Side-chain recognition between an antibody Fv and a bacterial MPN domain

A surface that mixes aromatic rings with acidic and basic side chains poses a problem of balance. A partner must cover the nonpolar parts while compensating the polar groups for the water they lose, and a charge that attracts one neighbour may repel the next. In this case the surface belonged to a bacterial MPN domain-containing protein, and the partner was an antibody Fv. All structures and effects on binding described here were computed, and none was measured.

Target sequence: MGLFGFGKTAVHISRSVYEEILNHARESYPNECCGVLVGANYGGERKIFESHRATNANTDRAHDRYIIEANEFNLIDKMARSQSMDIMGFYHSHPDHPDKPSETDRQEGQTGYSYIIISVKGGKDTSMRSWMIEEDTSPFTEEKIKVLENQ

Starting Fv: VH: QVQLQQSGPRLVRPSQTLSLTCAISGDSIDDSGYSWSWIRQSPSRGLEWLGRTYYRSRWKNYYAVSVKSRITVNPDTSRNQFTLQLNSVTPEDTALYYCARRPRFGPLIGGFDYWGQGTLVTVSS VL: QSALTQPASVSGSPGQSITISCTGTSSAVGKLYFVSWYQQHPDKAPKVLLYDVSKRPSGVSSRFSGSKSGNTASLTISGLQAEDQADYHCSSKAGANTFVFGGGTKLTVL

This is the structural model for those sequences.
């Protein structure tokens, strides 16, 4: 927690994942998209190497909520574990809304995952931020996204 | 079909450790889309959630504040089961104990969807 | 005192509708995240009736409905039947990985 951790932690994302989740968000506009982020934790450095598009199982008409099926989650988890990786977090898009957690996101968030939220305004104006709940009862805090240069 | 089958002693003396087992069939305890909880019920307190375990890279455990200093929930993948250990029991720990599954994802998130049959544990001299 | 407050008992006659309330009494629980309802007949384990405020699992009658307003969630049973006589429990998140139950409500069908 010294000066190196003041204010924000970081999540490292391969360039291919960074570009793919942005593409997914644009392709899905005006609908929300979602997916699963796979990688590993190397001595406290959290790195994401793969993304997997997920089917939004939300049958409600509210477009500010996503639901990933438990069986889909389990299949991705088993695949990640077979590669000595883990599910590190999730992404979803906010069509025409900020890249900040909604109240629904706050209600459904779980500790220890990276939640990447992608804003897509007008189908083309994009930004993304990553969020995490560090401890039980803590609010979301922003993580810095660092894009991995060589892979 | 998922089933949760409980076992363990029904009488425990004060200051001893209460230990119960929940065996799972029709699902794997290390399927990380689910979590596994212990819940107890008494006439004076009703249903009381005690703790959960689930797999995510490693086993994660979370406990109710009221019992956090005395409780351990232990998963066992080789036997596809999980145990409750509650240390230093008093007569106030006399209750009907249940294990239950809760999805961590999917449309049934927000509920305990499968329950064990219940085990009445009496704590007395 | 439970962090979720339910009436200790309610009663109704066959054919009536009744409502059971579940009120969060602290700031942590008053948001009522992922409220779920359980029916429990004597000597039986609880059975989930509603999850996430109002969603019914397959096999649960449409006579059971749920809603939330402010810090209070409600279970409504319409067309009351004798077999509805049971205990009813609500539950909500207390934190990111922790949960609480209400004190329970005994429904008597007269």

Residues were numbered sequentially along each chain, without an antibody numbering scheme. At the outset, the heavy-chain loops lay against the target helix bearing Phe73, Asp77 and Arg81 and the target loop around Gln110. The light-chain loops met the target near Arg65, Glu108 and Asp136. Each step was made on the working design, meaning the best variant so far, and was compared with it.

The first replacement was heavy-chain I109P in CDR-H3, and computed binding went down. The isoleucine had only grazed target Arg65, whereas the proline rested against target Ile67. Nearby, heavy-chain Gly106 lost its main-chain hydrogen bond to target Ile68, and heavy-chain Pro107 moved from target Glu69 to Tyr66. Proline restricts the backbone, so the new packing probably came at the cost of a useful loop shape. Isoleucine was retained.

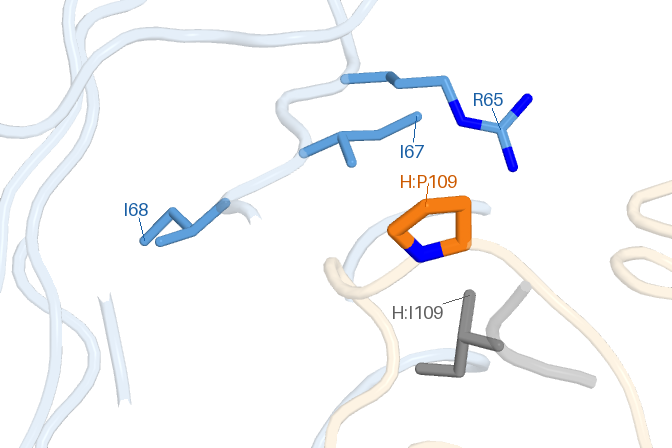
Heavy-chain I109P beside target Arg65, Ile67 and Ile68, with the old side chain in gray, the new one in orange and target residues in blue. In every panel, a dashed line is a polar contact in that particular model; the discussion ignores those that don't recur across predictions.

With heavy-chain K60E in CDR-H2, computed binding went up, and the variant became the working design. Neither lysine nor glutamate made a lasting contact with the target. Elsewhere, the backbone of light-chain Thr98 gained a hydrogen bond to target Asp136, while heavy-chain Arg56 and Ser57 lost theirs to target Thr111 and Asp86, respectively. The charge reversal may have acted at a distance, but the contacts did not explain the gain.

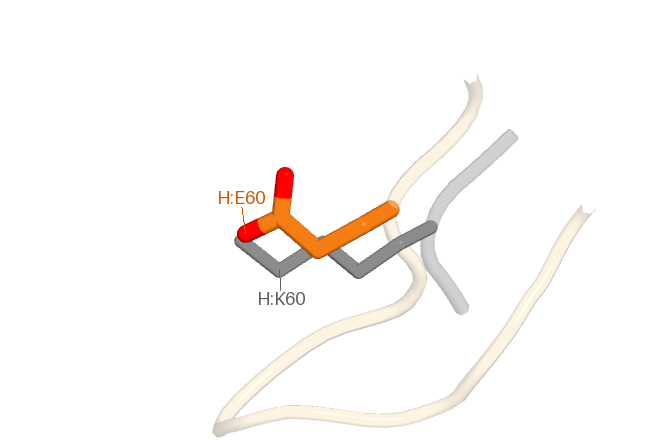
Heavy-chain K60E, with no target residue near enough to be drawn.

The next step combined heavy-chain S32F, R56E and F105I. Computed binding went down sharply, and the set was discarded. In the working design, Ser32 had hydrogen-bonded to target Asp77, Arg56 had lain against target Gly112 and Tyr113, and Phe105 had nestled among target Phe73, Phe90 and Tyr113. The variant could not be placed reliably on the target. Disturbing polar and aromatic contacts together was a plausible cause, although no single replacement could be blamed.

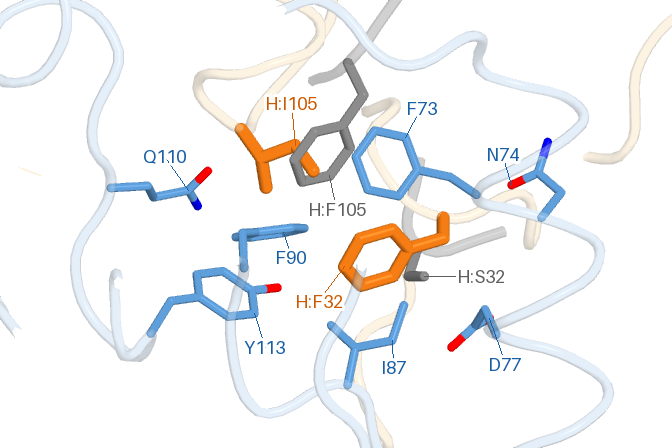
Heavy-chain S32F and F105I among target residues including Phe73, Asp77, Phe90 and Tyr113.

Heavy-chain G33A added a methyl group to CDR-H1 and sent computed binding up. Glycine had made only glancing contact with target Phe73 and Asn74, while alanine settled against Ala70 on the same target helix. The methyl probably filled a small gap with nonpolar surface. This replacement joined K60E in the working design.

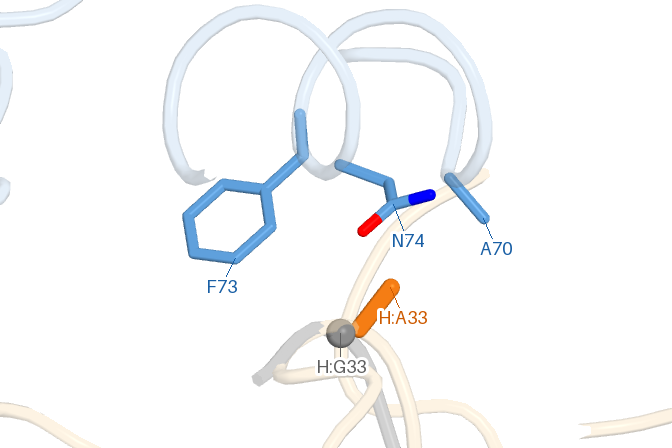
Heavy-chain G33A beside target Ala70, Phe73 and Asn74.

After light-chain F34S in CDR-L1, computed binding went far down. The phenyl ring had covered target Gln107 and Glu108, whose methylene groups offer a packing surface despite their polar ends. Serine kept no stable contact there. The Fv also shifted on the target, and heavy-chain Arg104 lost its hydrogen bonding to target Gln110. The ring, which was kept, thus appeared to help seat both chains.

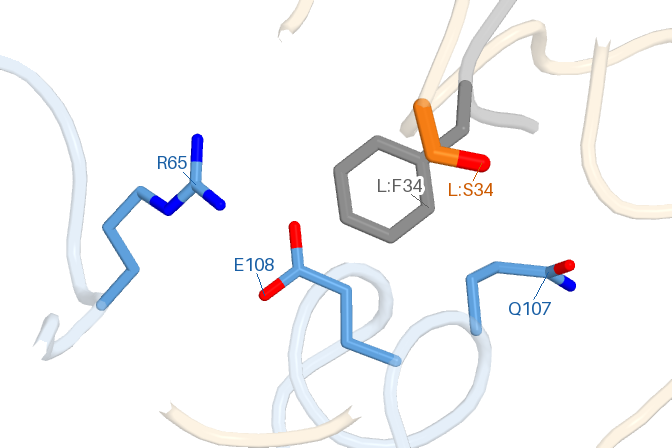
Light-chain F34S with target Arg65, Gln107 and Glu108.

Heavy-chain I109K left computed binding essentially unchanged. In place of the faint contact between isoleucine and target Arg65, lysine formed a salt bridge with target Glu108, but it also brought its positive charge close to that arginine. Attraction and repulsion may have roughly cancelled. The working design stayed as it was.

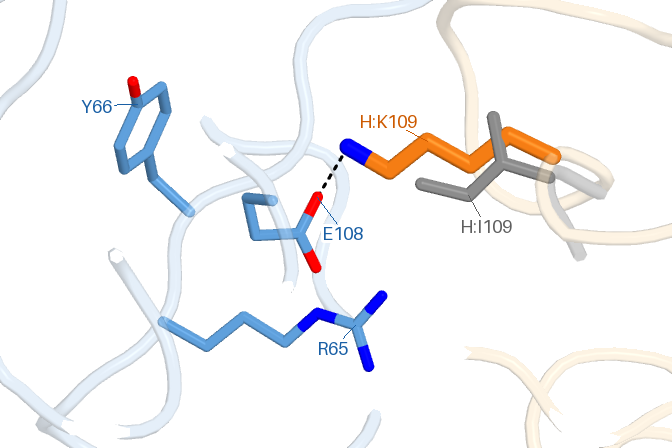
Heavy-chain I109K with target Arg65, Tyr66 and Glu108.

When heavy-chain S32M was tried, computed binding held about level. Serine had touched target Phe73 and hydrogen-bonded to Asp77, and methionine lay against both without the hydrogen bond. Heavy-chain Asp31 gained a hydrogen bond to target Asn74, and heavy-chain Phe105 gained contact with target Gln110. These additions seemed only to offset the lost bond, and serine remained.

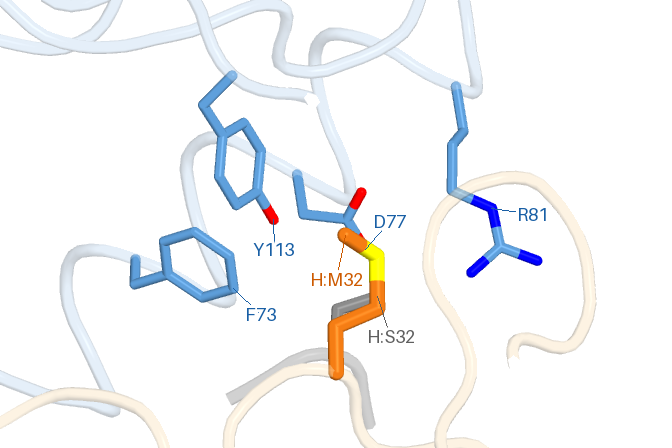
Heavy-chain S32M with target Phe73, Asp77, Arg81 and Tyr113.

The replacement G106A in heavy-chain CDR-H3 drove computed binding steeply down and was not adopted. Glycine had joined its backbone to that of target Ile68 through a hydrogen bond. Alanine instead met target Glu108 in a shifted complex, where heavy-chain Arg104 no longer bonded to target Gln110 and heavy-chain Phe105 had left target Phe73. Glycine allows close approaches and backbone angles that other residues disfavor, and this loop probably depended on that freedom.

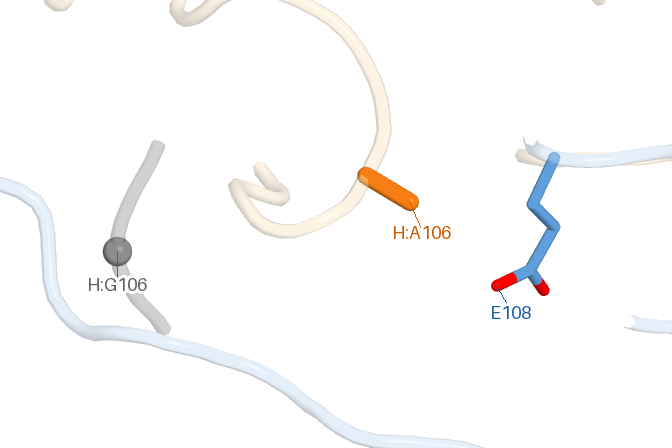
Heavy-chain G106A near target Glu108, with the earlier binder superimposed on the new pose.

Heavy-chain Y55W and R56Y were then introduced with light-chain F34E, and computed binding went down by a wide margin. Tyr55 had leaned on target Arg81, Arg56 had hydrogen-bonded to the backbone of target Gly112, and Phe34 had covered target Gln107 and Glu108. No dependable arrangement emerged for the new complex. The bulkier rings may have fitted poorly, or the glutamate may have been repelled by target Glu108, but these effects could not be separated. None of the replacements was kept.

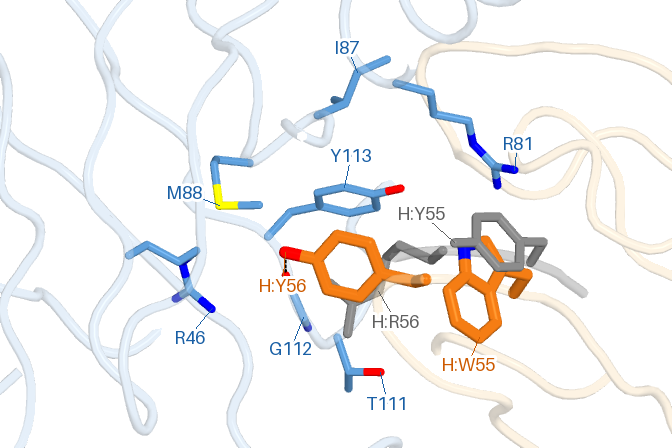
Heavy-chain Y55W and R56Y among target residues including Arg46, Arg81, Gly112 and Tyr113.

A step joining heavy-chain A33G to light-chain Y33R and A96S brought computed binding down and was set aside. The restored glycine traded packing against target Ala70 for a backbone hydrogen bond to target Asn74. Light-chain Arg33 still touched target Gln107 but lacked the tyrosine's contacts with Glu103, while Ser96 preserved the alanine's contacts with target Asp136. Undoing the favorable G33A probably contributed, though the share of the light-chain replacements was unresolved.

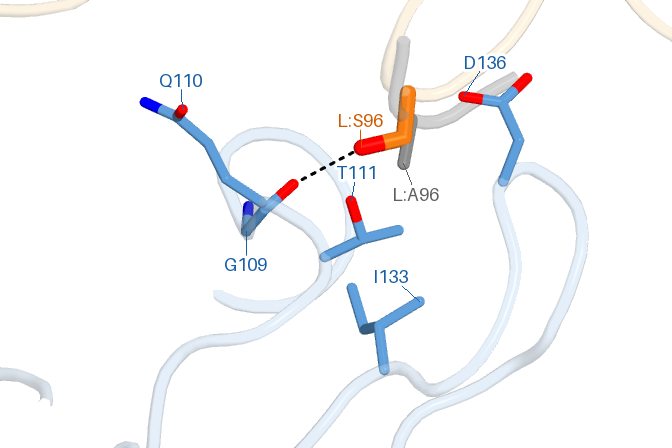
Light-chain A96S near target residues including Gln110, Thr111 and Asp136.

With light-chain Y33N, F34R and A96N together, computed binding went down heavily. Asn33 scarcely reached target Gln107 and lost the tyrosine's hydrogen bond to Glu103. Arg34 exchanged ring packing for a salt bridge to target Glu108, close to the like charge of target Arg65. Asn96 added a hydrogen bond to the backbone of target Asp136, but light-chain Thr98 lost its hold on that residue. The new polar contacts apparently could not repay what was lost, and the working design was left alone.

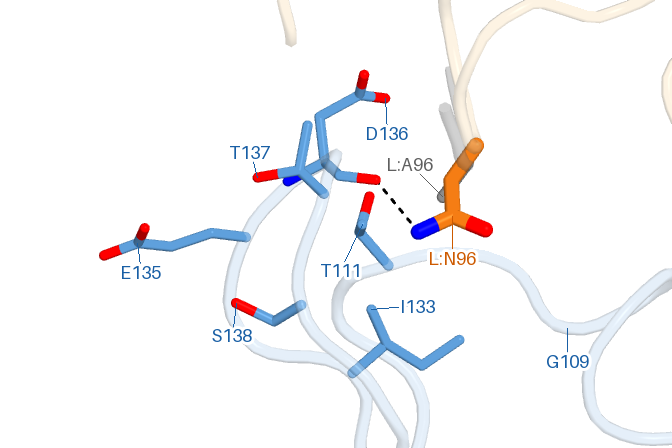
Light-chain A96N near target residues including Thr111, Glu135, Asp136 and Thr137.

Light-chain F34G removed the side chain altogether, and computed binding went a long way down. Glycine merely brushed target Gln107 and no longer covered Glu108. Heavy-chain Phe105 came away from target Phe73 and Phe90, and heavy-chain Arg104 lost its backbone hydrogen bond to target Gln110. As with serine, the changes reached into CDR-H3, which again suggested that the ring supported the wider interface. Phenylalanine stayed.

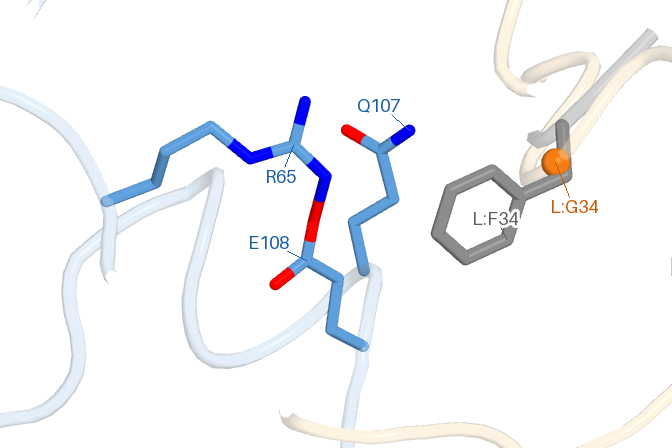
Light-chain F34G with target Arg65, Gln107 and Glu108.

Heavy-chain I109D took computed binding down severely and was rejected. Isoleucine had lain just within reach of target Arg65, so an acid might have been expected to pair there, yet the variant gave no trustworthy model of the complex. Because lysine at this position had reached target Glu108, repulsion from that carboxylate was one possible explanation.

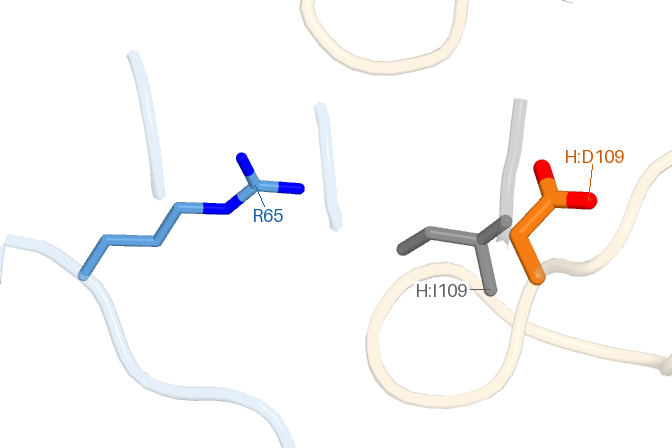
Heavy-chain I109D beside target Arg65.

When heavy-chain I109K and G111V were combined with light-chain L32G, computed binding went up, and all three entered the working design. Lys109 again bridged to target Glu108 near Arg65. Val111, like the glycine before it, had no persistent target contact, and Gly32 lightly touched target Gln107 where leucine had made no steady contact. In CDR-L1, light-chain Tyr33 transferred its packing and hydrogen bond from target Glu103 to Thr104, while light-chain Lys31 came to rest on Glu103. Since I109K alone had been neutral, the gain presumably required at least one of its companions, perhaps through a reseating of that loop.

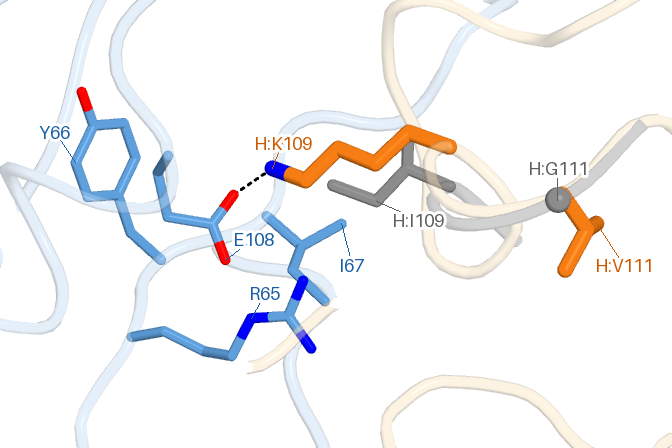
Heavy-chain I109K and G111V with target Arg65, Tyr66, Ile67 and Glu108.

The best design of the series therefore carried heavy-chain G33A, K60E, I109K and G111V together with light-chain L32G. Its predicted binding ranked far above that of the starting Fv, and its interface was modelled with confidence.

Final Fv: VH: QVQLQQSGPRLVRPSQTLSLTCAISGDSIDDSAYSWSWIRQSPSRGLEWLGRTYYRSRWENYYAVSVKSRITVNPDTSRNQFTLQLNSVTPEDTALYYCARRPRFGPLKGVFDYWGQGTLVTVSS VL: QSALTQPASVSGSPGQSITISCTGTSSAVGKGYFVSWYQQHPDKAPKVLLYDVSKRPSGVSSRFSGSKSGNTASLTISGLQAEDQADYHCSSKAGANTFVFGGGTKLTVL

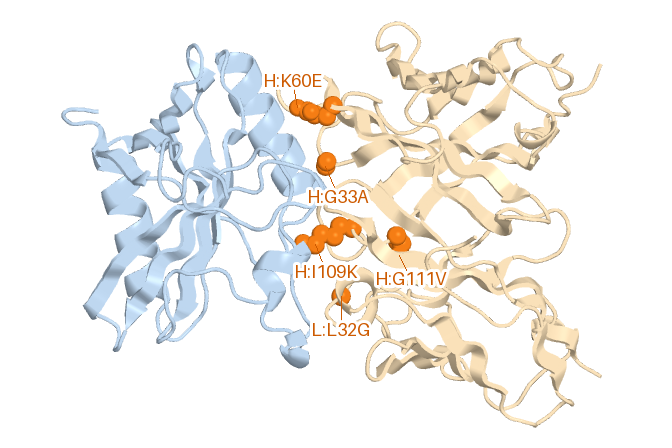
The whole final complex, with the target in pale blue, the binder in pale orange and the side chains that differ from the start as orange spheres.

The predictions most clearly favored a phenyl ring at light-chain position 34, over target Glu108, and glycine at heavy-chain position 106, against the backbone of target Ile68. They also preferred alanine to glycine at heavy-chain position 33 and glutamate to lysine at heavy-chain position 60, while heavy-chain position 32 accepted serine or methionine. Heavy-chain position 109 took isoleucine or lysine, with lysine ranking best in the company of heavy-chain Val111 and light-chain Gly32.

The rest of the modelled interface relied on residues that were never varied singly. Heavy-chain Phe105 supplied a ring for target Phe73 and Phe90, and heavy-chain Arg56 and Arg104 hydrogen-bonded to the target loop from Gln110 to Tyr113. Heavy-chain Asp30 and light-chain Asp52 offered acids to target Arg81 and Arg65, respectively, and light-chain residues 96 to 98 held target Asp136. The predictions disfavored proline or aspartate at heavy-chain position 109, even a methyl group at heavy-chain position 106, and every tested variant that gave up the ring of light-chain Phe34.